Interviewer: How does a binder grip the end of a helix where charged side chains, which favor water, lie among greasy ones that favor burial? That is the problem posed by this site on a bacterial addiction module toxin of the HicA family. The binder is a nanobody, numbered sequentially along its chain.

The target is: MPLSGKDMRKLFLEVGYEIDSGGGKGSHWKLKKSGCPTAIVPNHKTLKPGTEHSLKKLLKAAGGKTK

The starting nanobody is: QVQLQESGGGLVQAGGSLRLSCAASERTFSDYSVGWFRQGPGKEREFAAAIMALSGRTYYADSVKGRFTISRDNDKNTVYLQMNSLKPDDTAVYYCAAGDPGYSINSFKLGKADYWGQGTQVTVSS

Folding the sequences together gives this model.
């Protein structure tokens, strides 16, 4: 089952990302964590499979860092 | 509403072990990130350990890393803190806290949580 954008955002928040200034606006959240690439999470009820795959890959890499 | 009850505290000699439990009466407890915080005599409350709601990732304060293990049993609505190799500096009231998964781990570590237990005393003697 594909994740929602809100669920994906929560997963990034759990690994130390924060919503960047202007977060919660419009169609996307911009999430940042020092030393990690910026994550752009669409505010969709169901993420497209390619988007979900790319974000899960980023999430896995970021979750392996202490900071 | 979630009500949290800590148990398992007590007096233990340095080098000993204790397991703390945080039990909730609510079926939705599994939806929350859960953490243990502690407040030693004359000190401010500090983060000790957390287990995150969605990912199940665990986090530990540097002072307890390698000695404490947090775990979760969703069937029993309970989160545990296994405390090994206890030191006198671990003496504190230990609080269980539950927070919305929409909070970041950084905010949760600073004590942003929706529900708090009343605490259980852990005393480590030399």
């Amino acid at each position: 089952m594909p994740l929602s954008g809100k669920d994906m955002r929560k997963l990034f928040l759990e690994v130390g990302y924060e919503i960047d200034s202007g977060g919660g606006k419009g169609s996307h959240w911009k999430l940042k964590k020092s030393g990690c690439p910026t994550a752009i999470v669409p505010n969709h009820k169901t993420l497209k499979p390619g988007t979900e795959h790319s974000l899960k890959k980023l999430l896995k890499a970021a979750g392996g860092k202490t900071k | 509403q979630v009500q949290l009850q800590e148990s398992g505290g007590g007096l233990v000699q340095a080098g000993g072990s204790l397991r703390l439990s945080c039990a909730a009466s609510e079926r939705t407890f599994s939806d929350y990130s859960v953490g243990w915080f502690r407040q030693g005599p004359g000190k401010e409350r500090e983060f000790a350990a957390a287990i995150m709601a969605l990912s199940g990732r665990t986090y530990y304060a540097d002072s307890v890393k390698g000695r404490f293990t947090i775990s979760r049993d969703n069937d029993k609505n309970t989160v545990y803190l296994q405390m090994n190799s206890l030191k006198p500096d671990d003496t504190a009231v230990y609080y269980c806290a539950a927070g919305d998964p929409g909070y970041s781990i950084n905010s949760f570590k600073l004590g942003k949580a929706d529900y708090w237990g009343q605490g259980t005393q852990v005393t480590v003697s030399s």

Designer: Every structure and outcome here is computed rather than measured, with effects on binding predicted by evaluating modelled interfaces. The target's helix presents K10, L11, L13, E14 and V15, and the following loop carries G16 and E18. The nanobody's CDR2 gathers around E14, while its CDR3 reaches L13, E14 and that loop. Each variant is compared with the working design, meaning the best so far.

Interviewer: What happens with M52R/A53R/R57S in the nanobody's CDR2?

Designer: It ranks far worse. Originally M52 rests against the target's E14, the A53 backbone hydrogen-bonds to E14, and R57 contacts V15 and G63. The variant has no reliable placement. Arginine might seem a natural partner for glutamate, but these may be too bulky here, though the mutations cannot be judged separately.

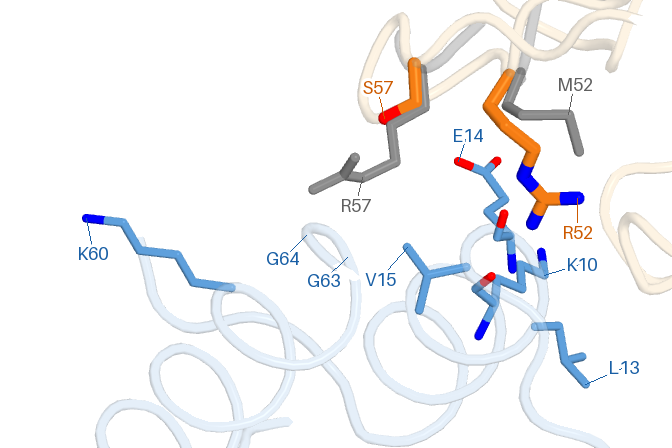
R57S and M52R are overlaid on the earlier pose near target E14, V15 and G63, with old side chains gray, new ones orange and target residues blue. Only one of the repeated predictions is pictured each time, with dashes for its possible hydrogen bonds; only those that persist from model to model count as bonds in the text.

Interviewer: And R57F/I105T?

Designer: This is expected to be a much weaker binder, and its pose is uncertain. Phenylalanine cannot reproduce R57's hydrogen bond to the target's G63 backbone. In CDR3, I105 lies against E14 and pairs backbone to backbone with L13, and threonine offers less greasy surface there. Either mutation could be responsible.

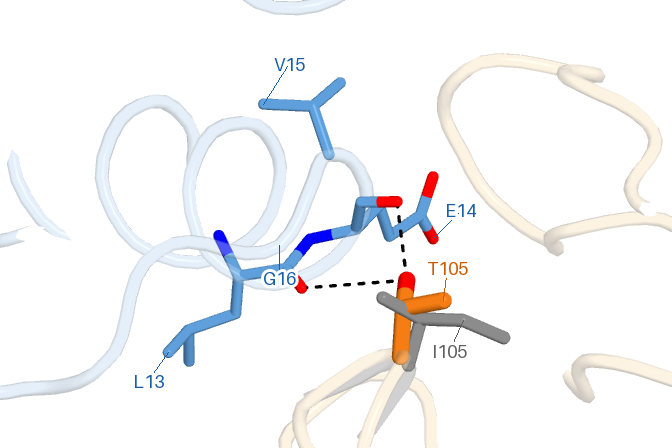
I105T is shown beside target L13, E14 and V15.

Interviewer: What about N106R by itself, in CDR3?

Designer: It ranks far worse, with no dependable pose. N106 hydrogen-bonds to the target's E18 and the G16 backbone. I infer that its short amide fits a spacing that arginine overshoots, despite the attractive charge.

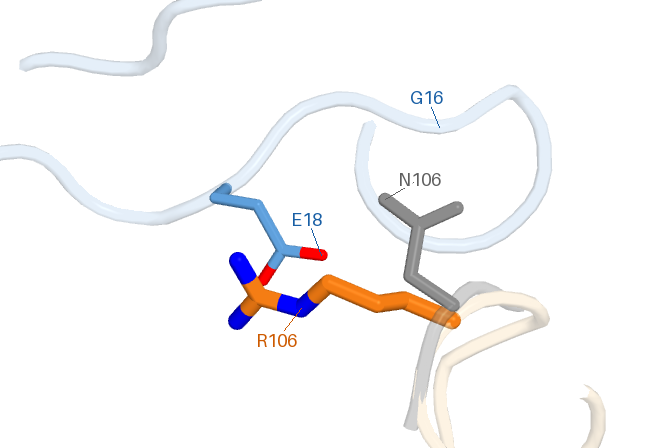
N106R is overlaid on the earlier pose near target G16 and E18.

Interviewer: How does L54N/G56D fare in CDR2?

Designer: The prediction is a much weaker binder, with no convincing placement. L54 covers the target's K10, L11 and E14, whose carbon-rich portions suit leucine better than a polar amide. G56 only grazes E14, but aspartate would bring like charges together. Both explanations are plausible.

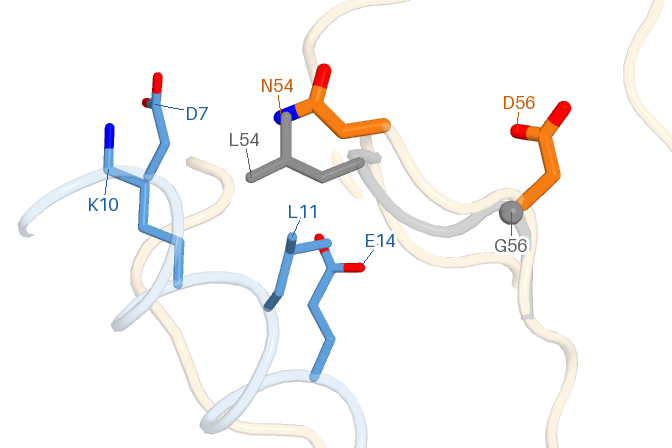
L54N and G56D are overlaid on the earlier pose near target K10, L11 and E14.

Interviewer: What does S33H/G102V do, across CDR1 and CDR3?

Designer: It ranks far worse. S33 just brushes the target's E14, and G102 skims K10 and L13. Enlarging them yields no trustworthy pose, perhaps because space is short or because the loop needs glycine's flexibility.

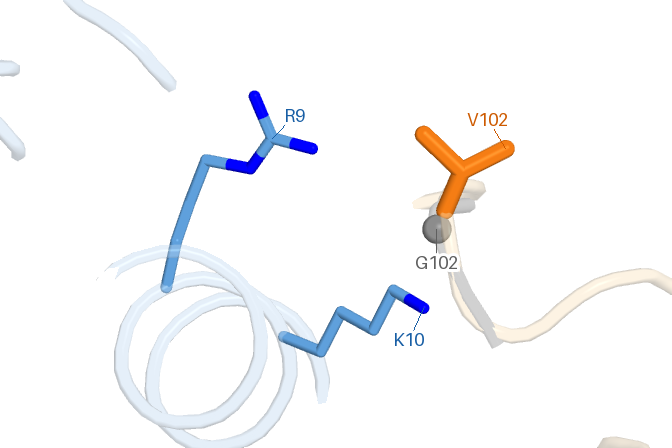
G102V is overlaid on the earlier pose near target R9 and K10.

Interviewer: And M52S alone?

Designer: That variant ranks far worse and cannot be placed reliably. Methionine lies against the target's E14, and serine is probably too short to replace that cover. Even a charged residue has a hydrocarbon stem that a binder can lean on.

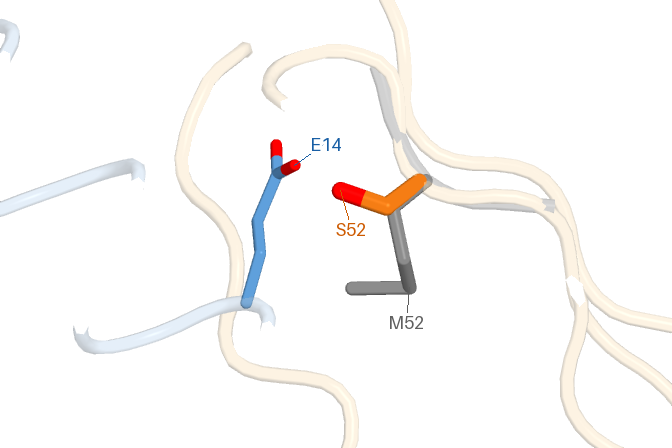
M52S is overlaid on the earlier pose beside target E14.

Interviewer: What comes of S104H in CDR3?

Designer: A much weaker binder is expected. S104 touches the target's L13 and hydrogen-bonds to E18, whereas the histidine variant finds no clear pose. Histidine can donate a hydrogen bond too, but its ring may not fit where the small hydroxyl does.

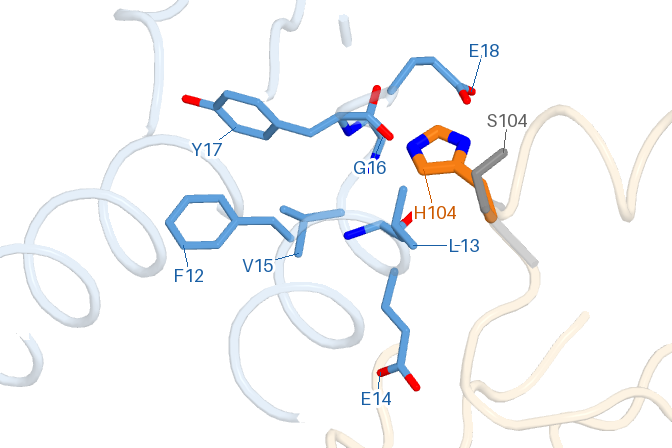
S104H is overlaid on the earlier pose near target L13 and E18.

Interviewer: How about D100S, also in CDR3?

Designer: It ranks worse. Neither residue makes lasting contact with the target, but the binder's I105 gains contact with V15 while S104 loses L13. That suggests an indirect effect on the loop's shape.

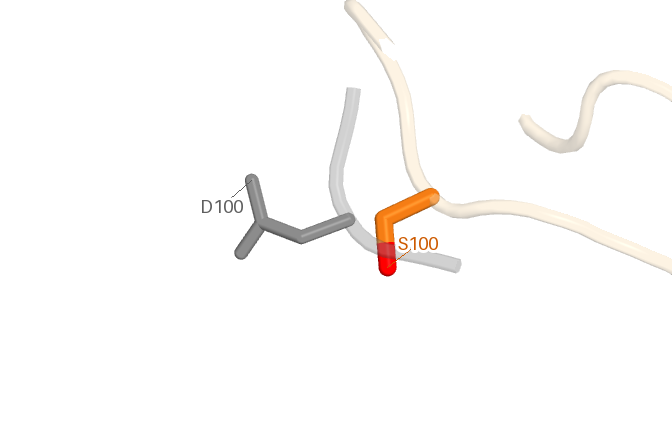
D100S is shown with no target residue close enough to draw.

Interviewer: What about R57A/T58I/Y103K?

Designer: This ranks better and becomes the working design. A57 gives up arginine's hold on the target's V15 and G63, only skimming E14 and V15. Position 58, previously out of contact, gains a backbone hydrogen bond to T66. K103 stays peripheral, as the tyrosine was, and A53 loses its bond to E14. CDR2 may be settling differently, but no mutation can take sole credit. R57 is evidently dispensable in this combination.

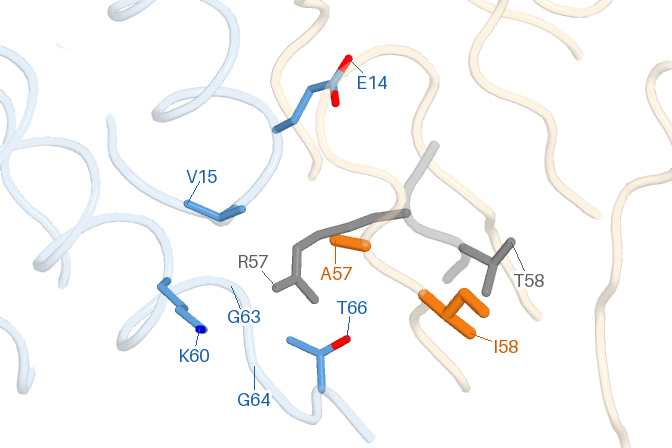
R57A and T58I are shown near target E14, V15, G63 and T66.

Interviewer: From there, how does A53R/S55E/I105W do?

Designer: It ranks far worse, without a credible pose. S55 hydrogen-bonds to the target's E14, so glutamate replaces a donor with a repelling charge. Arginine and tryptophan also add bulk where A53 and I105 adjoin E14. Any of these could disrupt the fit.

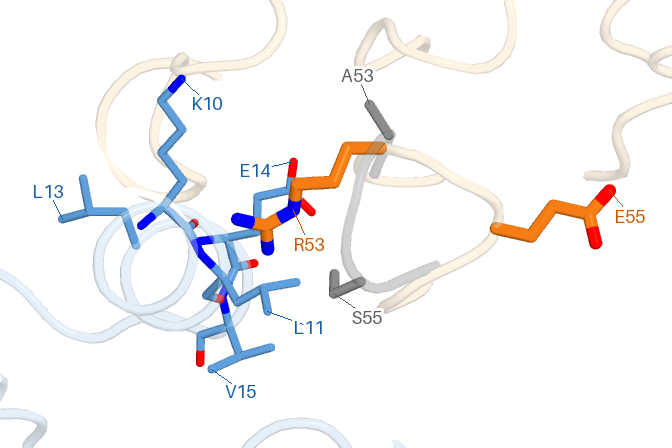
S55E and A53R are overlaid on the earlier pose near target L11, E14 and V15.

Interviewer: And S55T/D100E?

Designer: It is expected to be a stronger binder, and both mutations are carried forward. T55 keeps serine's backbone and side-chain hydrogen bonds to the target's E14, and now also nestles against L11 and V15. A53 regains its bond to E14, while E100 stays out of contact. Threonine's extra methyl is an appealing explanation, although D100E may contribute.

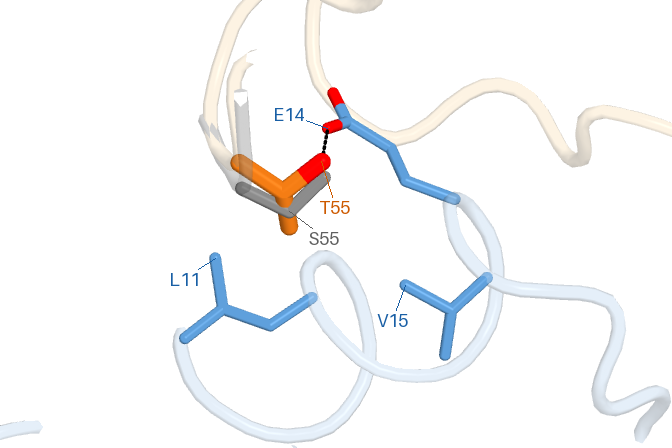
S55T is shown against target L11, E14 and V15.

Interviewer: What is the result of I58F/Y59Q/G102A?

Designer: The variant ranks far worse. Y59 hydrogen-bonds to the target's E14 backbone and leans on T66, whereas glutamine merely grazes them. I58 by now only brushes T66 and K67, and phenylalanine loses even that. A102 gains contact with K10. Losing the tyrosine's reach seems a likely cost, but it is not isolated.

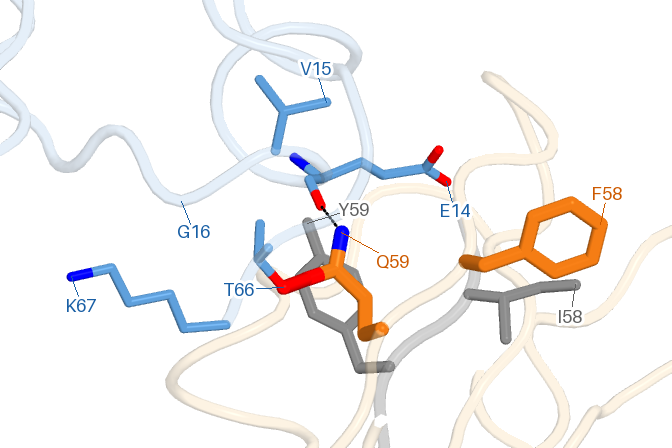
Y59Q and I58F are shown near target E14, V15, T66 and K67.

Interviewer: What about T55S/A57T/I58E in CDR2?

Designer: It ranks worse. S55 keeps the hydrogen bonds to the target's E14 but loses threonine's snug fit against L11, E14 and V15. T57 makes only glancing contacts, E58 makes no persistent ones, and G102 gains a backbone bond to E14. This again fits a useful methyl at position 55, without proving it.

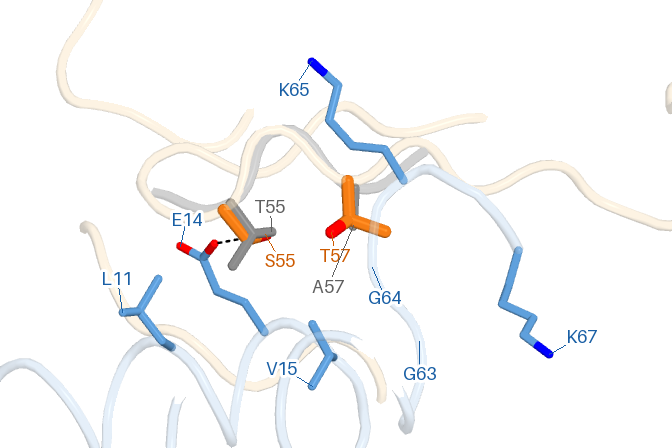
T55S and A57T are shown near target L11, E14, V15 and G63.

Interviewer: How does G99R fare in CDR3?

Designer: It ranks better and joins the working design. Neither glycine nor arginine steadily touches the target. Elsewhere, the binder's G102 gains a backbone hydrogen bond to E14, while A53 loses its own and S104 loses contact with L13. Arginine may reshape the loop, but the contacts do not really explain the gain.

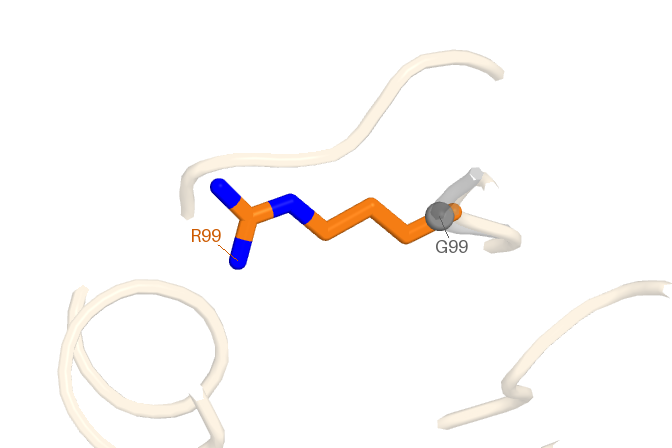
G99R is shown with no target residue close enough to draw.

Interviewer: And L54F in CDR2?

Designer: A weaker binder is predicted. Phenylalanine meets the same target residues, K10, L11 and E14, and keeps the backbone bond to E14. The contacts leave the loss unexplained, though a flat ring may fit this surface less well than branched leucine.

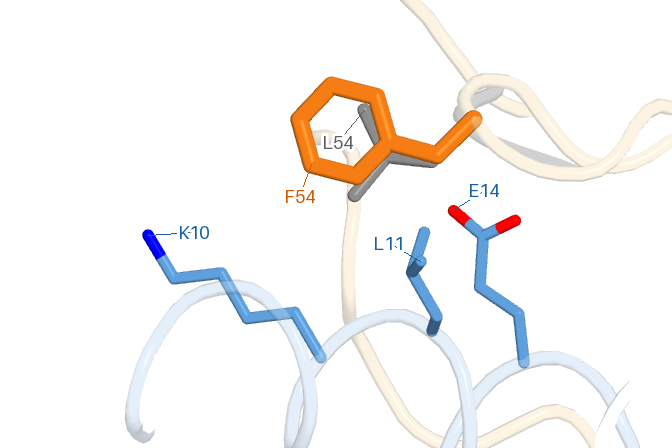
L54F is shown against target K10, L11 and E14.

Interviewer: What does G56W/I58L do?

Designer: It ranks about the same, so the working design stays. G56 and I58 have only fleeting contact with the target, at E14 and at T66 and K67 respectively, and their replacements make no steady contact. The tryptophan is presumably tolerated because it points away.

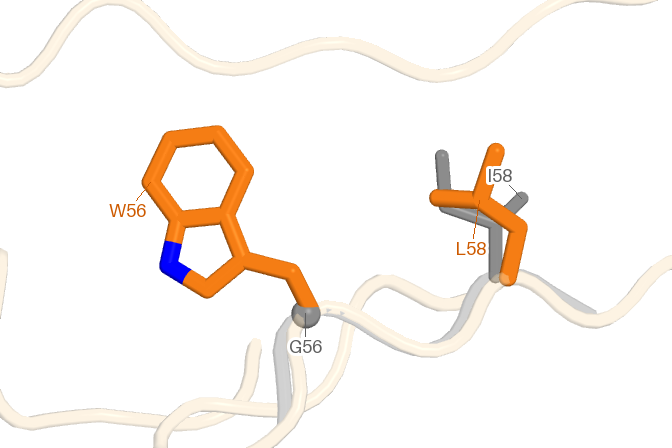
I58L and G56W are shown with no target residue close enough to draw.

Interviewer: And T55I/I105L/N106D?

Designer: That ranks far worse, and no reliable pose emerges. Isoleucine removes the T55 hydroxyl that bonds to the target's E14, leucine changes the shape that I105 presents to E14, and aspartate puts a negative charge where N106 bonds to E18. Their separate costs are unknown.

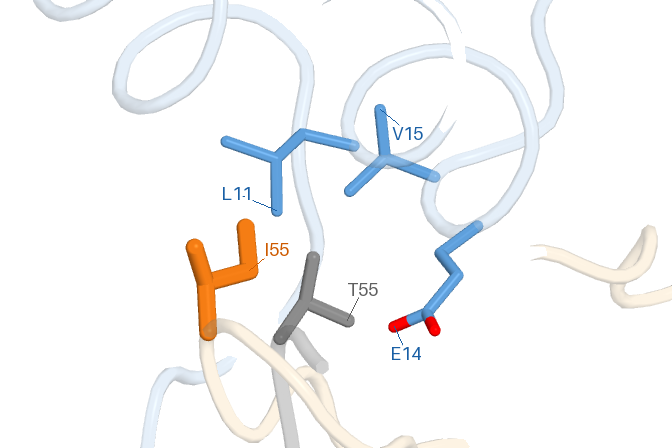
T55I is shown near target L11, E14 and V15.

Interviewer: Which design comes out best overall?

Designer: The one carrying S55T/R57A/T58I/G99R/D100E/Y103K. It ranks far better than the start, and its interface is predicted with confidence.

Its sequence is: QVQLQESGGGLVQAGGSLRLSCAASERTFSDYSVGWFRQGPGKEREFAAAIMALTGAIYYADSVKGRFTISRDNDKNTVYLQMNSLKPDDTAVYYCAAREPGKSINSFKLGKADYWGQGTQVTVSS

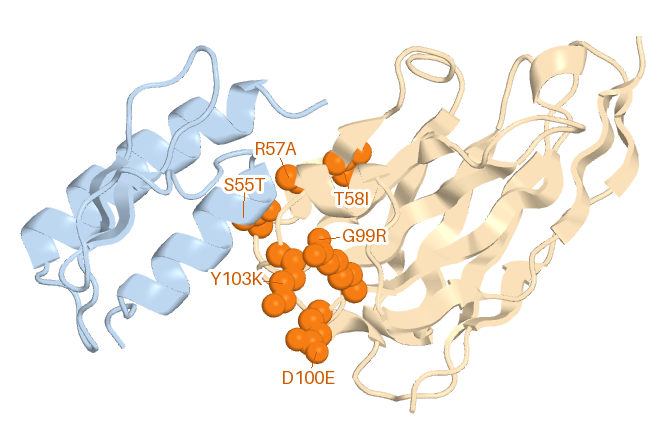
The final complex shows the target in pale blue and the binder in pale orange, with side chains that differ from the start as orange spheres.

Interviewer: So what does this target want from a binder?

Designer: The predictions favor surrounding the target's E14 with hydrogen bonds and well-fitted nonpolar surface. In the binder, that means long, flexible M52, branched L54 across K10 and L11, and T55, which combines a hydroxyl for E14 with contact to L11 and V15. Y59 reaches the E14 backbone and, with small A57, rests on T66. In CDR3, G102 offers its backbone to E14, I105 covers E14 while pairing with the L13 backbone, and compact, neutral S104 and N106 bond to E18. Outside the contact surface, the predictions favor arginine at 99 and an acidic residue at 100.

They disfavor shrinking M52 to serine, putting a ring at 54, or placing bulky residues at 104 and 106, even an arginine that complements the target's charge. Acidic residues facing E14 or E18 also look risky, though that evidence comes only from combined mutations.